# Shaping a minibinder for a dehydratase small subunit

How does a small protein fit a surface where charged and oily side chains sit side by side? Arginines offer salt bridges but are costly to take out of water, while isoleucines and valines offer nonpolar surface that must be matched in shape. This site on the 3-isopropylmalate/(R)-2-methylmalate dehydratase small subunit from Bacillota presents both to an 82-residue minibinder. Every structure and outcome here is a computational prediction, not a laboratory measurement.

Target sequence: MEFKGKVYKYGKNVDTDVIIPARCLTTKVESELAKHCMEDIDSEFASTVEDGDIIMGDTNFGCGSSREQAVIAIRGSKVRLVAAKSFARIFYRNCVNNGICPLEIGDDLYDRINHKDVVSFNITTGKCRNHTTGEDLAFEPMTGRVLELLQDGGIIESVRKEMAEKA

Starting binder: DKEMEKLVKEFEKFLKEFEKVLGFELSKLRIFGEIETEDAEEIKKEYEEEKDEEKKEELVKEYRDLLKTFKEQFKKIVEVVQ

Backbone model:
């Protein structure tokens, strides 16, 4: 399962208010939330993000209040993978449930990828390539139950597929 | 302490409702329930080991948020199953 796009690189403690400001929470419409995704720390994100681009953070990505709208905003931006050194537990779970891959990365990988580098991640092999620098990097591959849910596009889609197979 | 105990009992009651839906032999739904239960047990264990009252309050909020999210996903799942 491979992801490829431009990396939007951020630092530590990117909380849910940073991902989607509280003033935007008057809607749950995916396309409307996407217009304001990351806008308080990166005014160019919403206008420049392309289908398949990647968000990257340092430690504790998705901290703060639990709000599904943060993950919905990320999904509405057509981002499918968030890579970070660590995630807040509830944000990580919200990602998986909504079919957004929350990939844990190490210090070395974080340090060798720059903002707007074009990068690919294969989460089943643990291979990462920085296409901008030509570097090949590695991370711990994703396996097991979480991978199964992500391959289906989240819990709702997983249930739909399984019901369709048994019908 | 009392609030965490209340949340744990509420989680256990809700898990029984969730398990009724598992009667469709849906393996992905079982995986989801196992993951949610493991997360809840992990938070409870951290709470029991934590001595700092401020951090204990954060763990209570986290448990409450986990339960809320689990209930919201359950409603969506029931709509698909029916």
């Amino acid at each position: 399962m491979e992801f490829k796009g431009k990396v939007y690189k951020y630092g530590k403690n990117v909380d849910t208010d940073v991902i989607i400001p509280a003033r935007c929470l008057t809607t749950k419409v995916e396309s409307e939330l996407a217009k304001h995704c990351m806008e308080d720390i990166d005014s160019e994100f919403a206008s420049t993000v392309e289908d398949g681009d990647i968000i990257m953070g340092d430690t504790n990505f998705g901290c703060g209040s639990s709000r599904e709208q943060a993950v919905i905003a990320i999904r509405g931006s057509k981002v499918r993978l968030v890579a970070a050194k660590s995630f807040a537990r509830i944000f990580y779970r919200n990602c998986v449930n909504n079919g957004i891959c929350p990939l844990e990365i190490g210090d070395d990988l974080y340090d060798r990828i720059n903002h707007k580098d074009v990068v690919s991640f294969n989460i089943t092999t643990g291979k990462c390539r920085n296409h901008t620098t030509g570097e090949d990097l590695a991370f711990e591959p994703m396996t097991g139950r979480v991978l199964e849910l992500l391959q289906d596009g989240g819990i709702i889609e997983s249930v739909r597929k399984e019901m369709a197979e048994k019908a | 302490d009392k609030e965490m105990e209340k949340l744990v009992k509420e989680f256990e009651k809700f898990l029984k409702e969730f398990e009724k839906v598992l009667g469709f032999e849906l393996s992905k739904l079982r995986i989801f329930g196992e993951i949610e239960t493991e997360d809840a047990e992990e938070i409870k264990k951290e709470y029991e080991e934590e001595k700092d009252e401020e951090k204990k309050e954060e763990l209570v909020k986290e448990y409450r948020d986990l339960l809320k999210t689990f209930k919201e996903q359950f409603k969506k799942i029931v709509e698909v199953v029916q």

The binder meets the target through its second and third helices and the loop before helix 2. Each variant is made from the running best and compared with it, and its changes are kept only if computed binding improves.

## Helix 2 and the loop before it

E36Q leaves computed binding about the same. On binder helix 2, the glutamate only grazes target R93 and N97, and the glutamine grazes just N97. Binder D39 gains some contact with R93, but the charge at position 36 appears to contribute little.

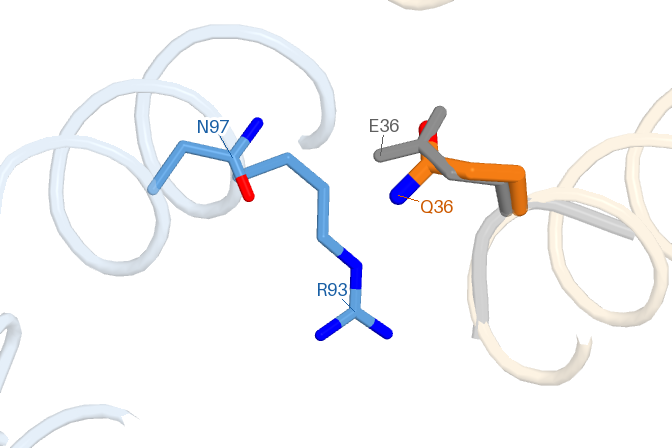
E36Q near target R93 and N97, with the old side chain in gray, the new one in orange and target residues in blue. Here and below, any dashes link polar atoms that lie close in one sampled model; the text follows the consensus of the predictions, so the two can differ.

With E25Q, predicted binding holds steady. This binder loop residue hydrogen bonds to target K166 through its backbone both before and after, which probably explains why the side chain's charge is dispensable.

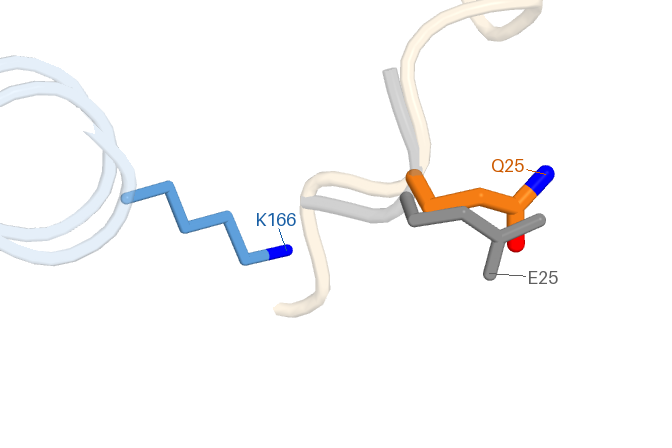
E25Q beside target K166.

I43V makes no real difference to computed binding. Valine is one carbon smaller than isoleucine, yet from helix 2 it still rests against target R89. The starting design remains the running best.

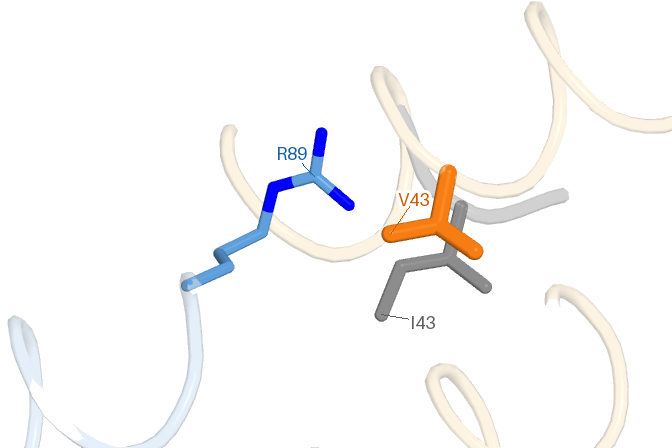
I43V beside target R89.

## The face of helix 3

The T69M variant is predicted to bind more tightly. The short threonine on binder helix 3 hardly reaches target S66, I90 and N94, whereas methionine lies against R93 and N94. A long, flexible, nonpolar side chain can settle along the hydrocarbon stem of an arginine, and here it probably fills space that threonine leaves open. T69M is carried forward.

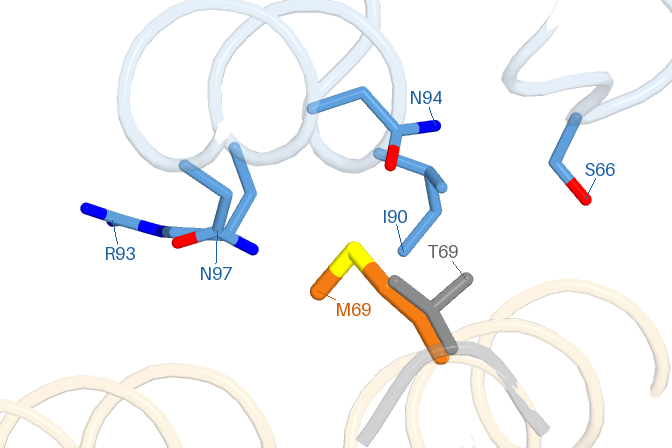
T69M among target S66, I90, R93, N94 and N97.

Computed binding goes down with V80W. Near the end of helix 3, the binder's valine touches target R160, and tryptophan keeps that contact while adding M163. The contacts do not explain the loss, though the rigid ring may be too bulky to sit comfortably. Touching more of the target does not guarantee a better fit, and valine stays.

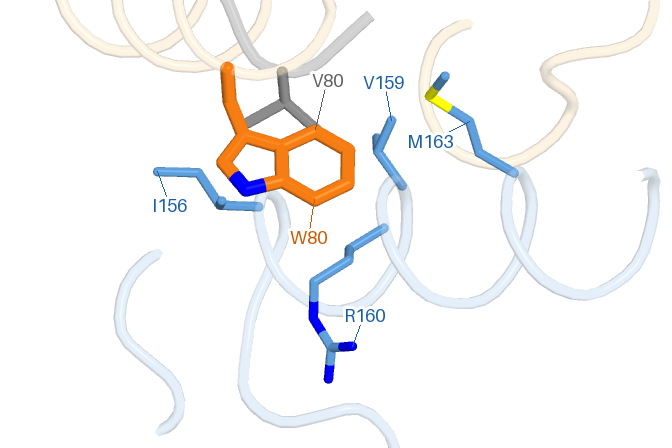
V80W with target I156, V159, R160 and M163.

Q73N/I77L, a pair of changes on helix 3, raises computed binding. Binder Q73 hydrogen bonds to target E68 and leans on N97, while the shorter asparagine only skims this area. At binder position 77, leucine keeps isoleucine's contacts with target I155 and V159 and adds I156. Farther away, binder L26 meets target K166, and binder K28 forms a salt bridge with target E148.

Leucine's different branching may suit the nonpolar patch, but the changes arrive together and neither can take the credit alone. Both join T69M in the running best.

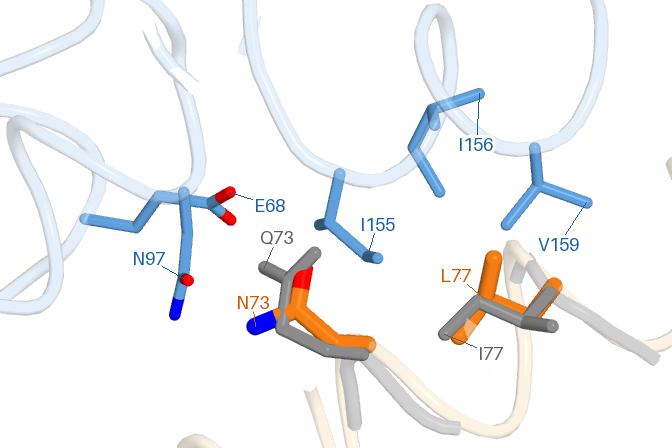
Q73N/I77L with target E68, N97, I155, I156 and V159.

## Around target R145 and I155

I31Q/I35E is predicted to bind about as well as the running best. Both isoleucines on binder helix 2 touch target R145, and I35 also touches R93. Their replacements keep these contacts, with Q31 adding a hydrogen bond to R145 and E35 adding salt bridges to both arginines. However, binder E34 and E38 lose their bridges to R145, and binder K28 loses its bridge to target D152. The new polar contacts seem to displace existing ones for no net gain, and the pair is set aside.

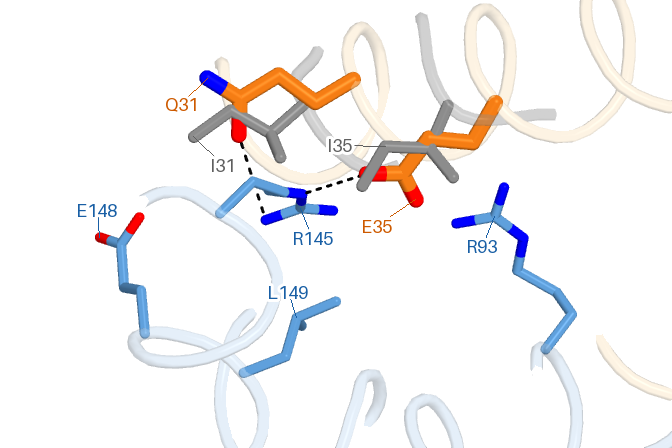
I31Q/I35E with target R93, R145, E148 and L149.

E38D is predicted to bind more weakly. Either acid at this helix 2 position forms a salt bridge with target R145, so the contacts give no clear cause. Aspartate is one methylene shorter and may reach the arginine with poorer geometry.

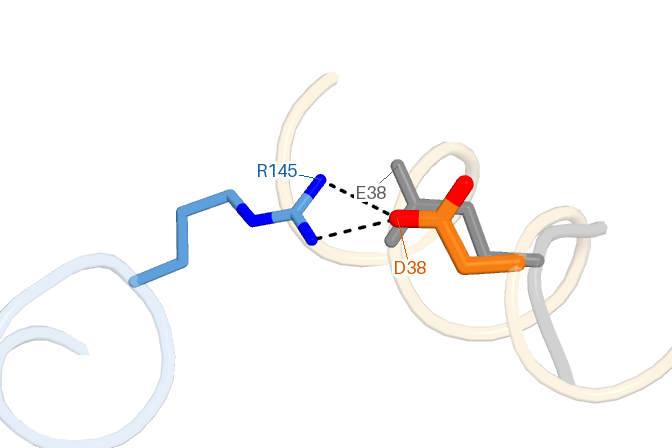
E38D beside target R145.

With E36K/L77Q, computed binding falls sharply. Binder position 36 is marginal to the interface with either side chain, although lysine brings positive charge toward an arginine-rich surface. At position 77, glutamine still meets target I155 and V159 but loses I156. Binder L26 also loses contact with target E162 and K166, and binder S27 loses its backbone hydrogen bond to E162, which binder L29 now touches. A polar amide on a nonpolar patch is a plausible cause, but this variant cannot separate the two changes.

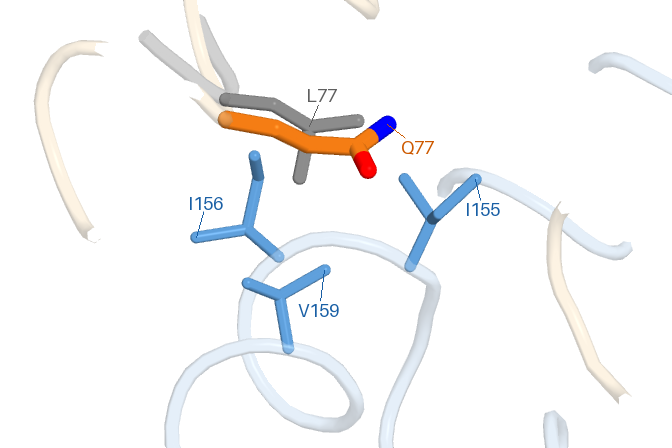
L77Q against target I155, I156 and V159.

I31D leaves predicted binding essentially level. Aspartate on helix 2 still lies against target R145, but it also sits near the like charge of target E148, and binder D65 loses its hydrogen bond to target S66. Position 31 seems tolerant, perhaps because it borders both charges and water can reach it. The running best keeps isoleucine.

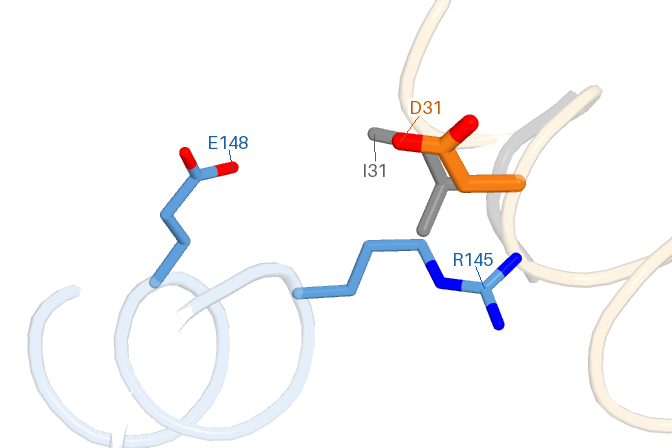
I31D with target R145 and E148.

The F32T variant is predicted to bind far more weakly. Both side chains on helix 2 touch target I155, but threonine offers much less nonpolar surface than an aromatic ring. Binder L26 also loses target K166, and binder K28 loses its bridge to target E148 and some contact with E162. The ring may help seat this whole end of the helix, and new contacts from binder D39 and V80 do not compensate.

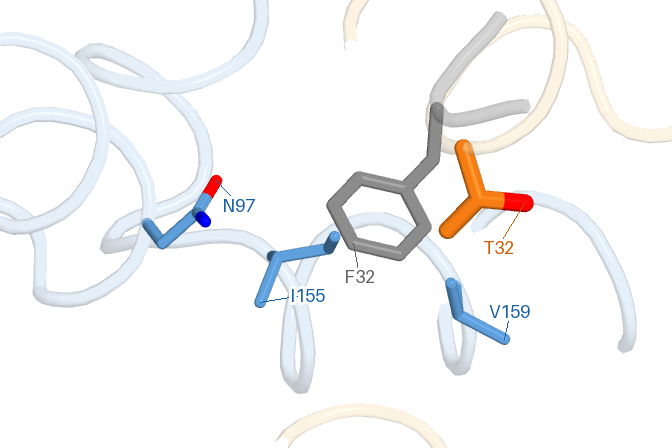
F32T with target N97, I155 and V159.

E38K lowers computed binding. The binder's glutamate pairs with target R145, whereas lysine carries the same charge as the arginine and finds no lasting partner on the target. Together with E38D, this suggests that the position benefits from both negative charge and glutamate's reach.

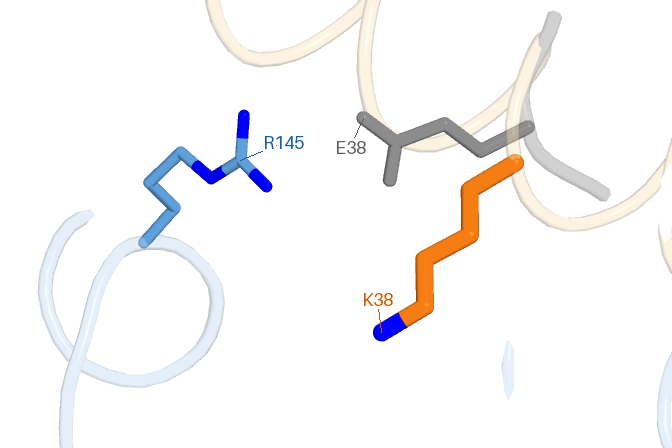
E38K with target R145.

Computed binding goes up with I35L. This helix 2 residue stays against target R93 but trades contact with R145 for the nonpolar V146. Its binder neighbors gain contacts too: I31 with target L149, F32 with target N97 and E36 with target R93. Binder K28 loses its bridge to target E148. Since leucine and isoleucine are isomers, the gain probably comes from shape, perhaps helped by leucine's greater preference for helices. I35L joins T69M/Q73N/I77L in the running best.

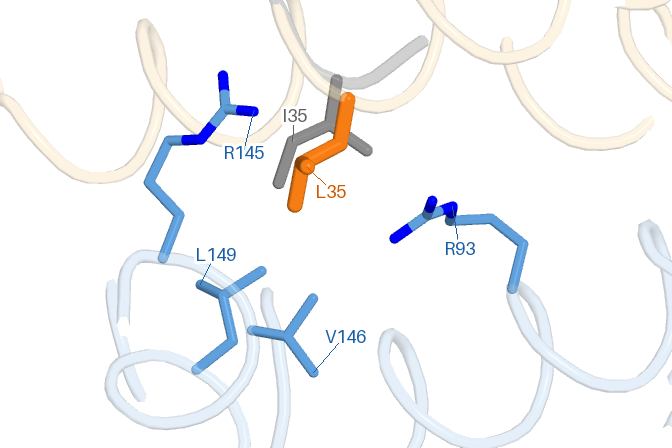
I35L among target R93, R145, V146 and L149.

## Around target S66 and R89

D65E/E72M brings a large drop in computed binding. On helix 3, binder D65 hydrogen bonds to S66 in a target loop, while the longer glutamate touches the serine without that bond. Methionine at binder position 72 replaces a like-charge encounter with target E68 by simple contact. Removing repulsion looks attractive, but the lost hydrogen bond or a nonpolar group beside an acid may cost more. The separate effects are unknown, and neither change is kept.

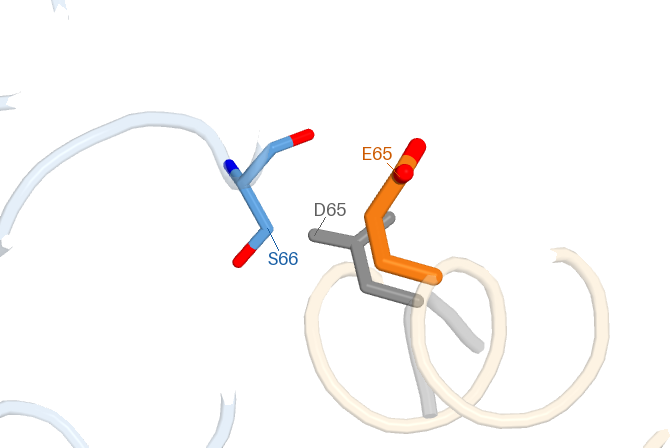
D65E beside target S66.

D39E is predicted to bind much more weakly. From helix 2, the binder's aspartate forms a salt bridge with target R93 while resting against R89. Glutamate touches both arginines but moves its bridge to R89. Binder E42 loses its own bridge to that arginine, and binder L35 and E36 lose contact with R93. One extra methylene appears to upset the way these residues share the arginines.

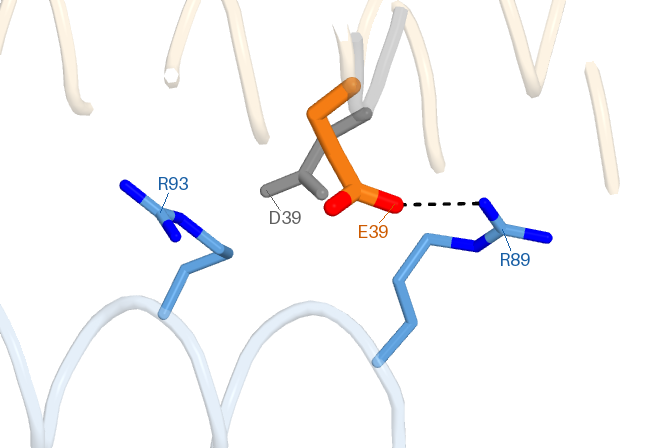
D39E with target R89 and R93.

## The target's last helix and its surroundings

With L29Y, computed binding goes down steeply. Near the start of binder helix 2, leucine and tyrosine both touch target V159. The losses appear nearby, where binder L26 leaves target E162 and binder S27 loses its backbone and side-chain hydrogen bonds to it. The larger ring probably pushes this corner out of place, a cost that new contact between binder V81 and target M163 does not repay.

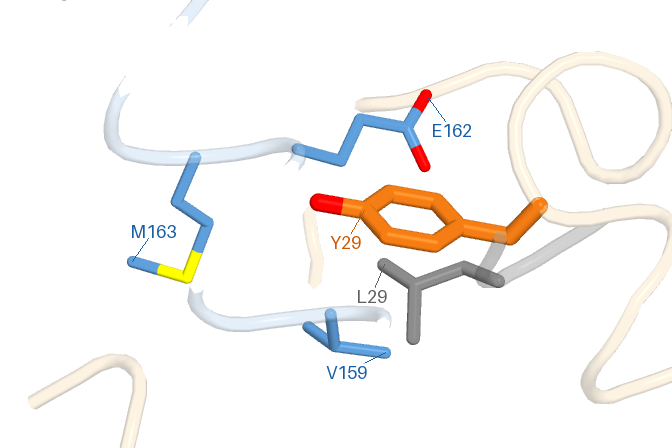
L29Y with target V159, E162 and M163.

The E42W/N73Q variant is predicted to bind far more weakly. On binder helix 2, tryptophan lies against target R89 but cannot replace glutamate's salt bridge. On helix 3, the restored glutamine only brushes target E68, N97 and I155. Binder K28 also loses contact with target S158 and its backbone hydrogen bond to E162. The missing salt bridge is a reasonable suspect, although the effects of the two changes cannot be untangled.

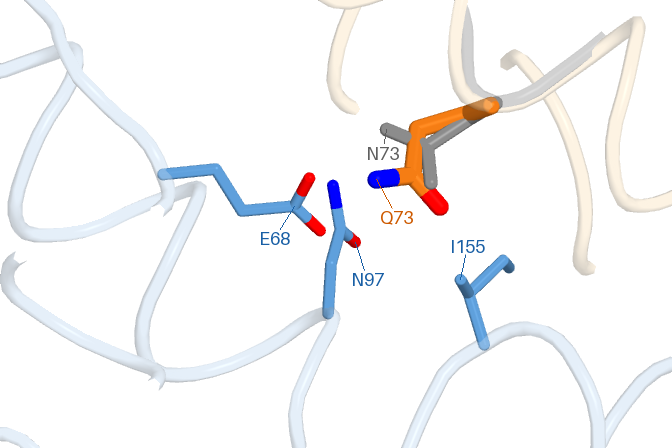
N73Q near target E68, N97 and I155.

L77D sends computed binding far down. Leucine on binder helix 3 nestles against target I155, I156 and V159. With aspartate, the binder cannot be placed reliably on the target, so there are no new contacts to interpret. The likely penalty is that of taking a charge out of water and setting it against a nonpolar patch.

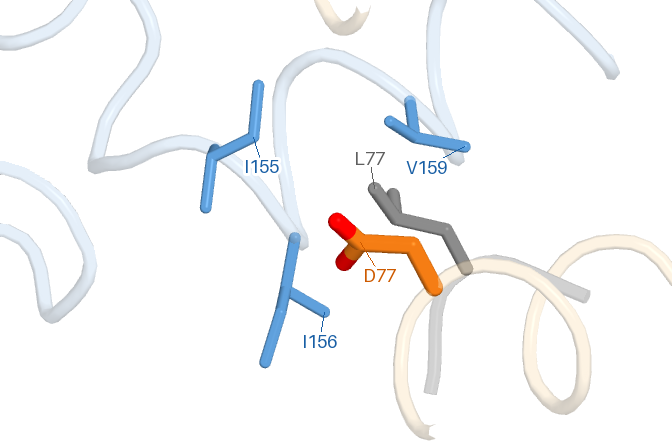
L77D with target I155, I156 and V159.

## The whole interface

The best design overall carries I35L/T69M/Q73N/I77L. It is predicted to bind far more tightly than the starting binder, and its interface is modelled with confidence.

Final binder: DKEMEKLVKEFEKFLKEFEKVLGFELSKLRIFGELETEDAEEIKKEYEEEKDEEKKEELVKEYRDLLKMFKENFKKLVEVVQ

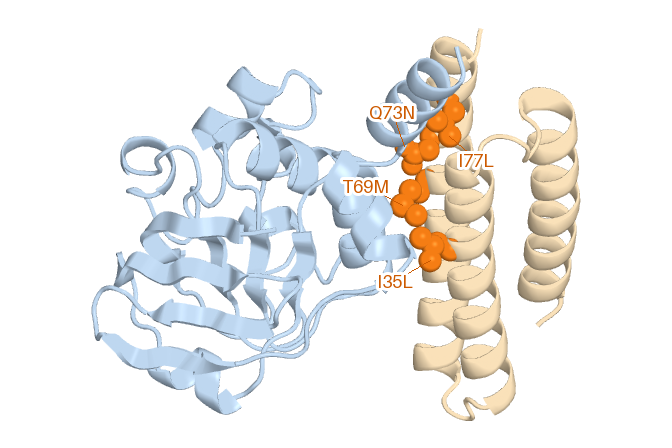
The final complex, with the target in pale blue, the binder in pale orange and the side chains that differ from the start as orange spheres.

The predictions favor well-fitted nonpolar side chains at the center of the interface. Binder L35 meets target R93 and V146, and binder M69 reaches target I90, R93 and N94. Binder F32 sets an aromatic ring against target I155, while binder L77 covers target I155, I156 and V159. The advantage of L77 over isoleucine is seen only together with N73.

Around this center, the predictions favor acids of particular lengths: glutamate at binder position 38 for target R145, and aspartate at 39 for target R93. Binder E42 and D65, facing target R89 and S66 respectively, also look worth keeping, though that evidence comes from paired changes. Binder positions 25, 31 and 43 tolerate the changes tried, and position 36 accepts glutamine.

The predictions argue against bulky rings at binder positions 29 and 80, a small polar residue at 32, positive charge at 38 and negative charge at 77. They also favor preserving the contacts of binder L26, S27 and K28 with target E162, which fray in several of the variants with much weaker computed binding.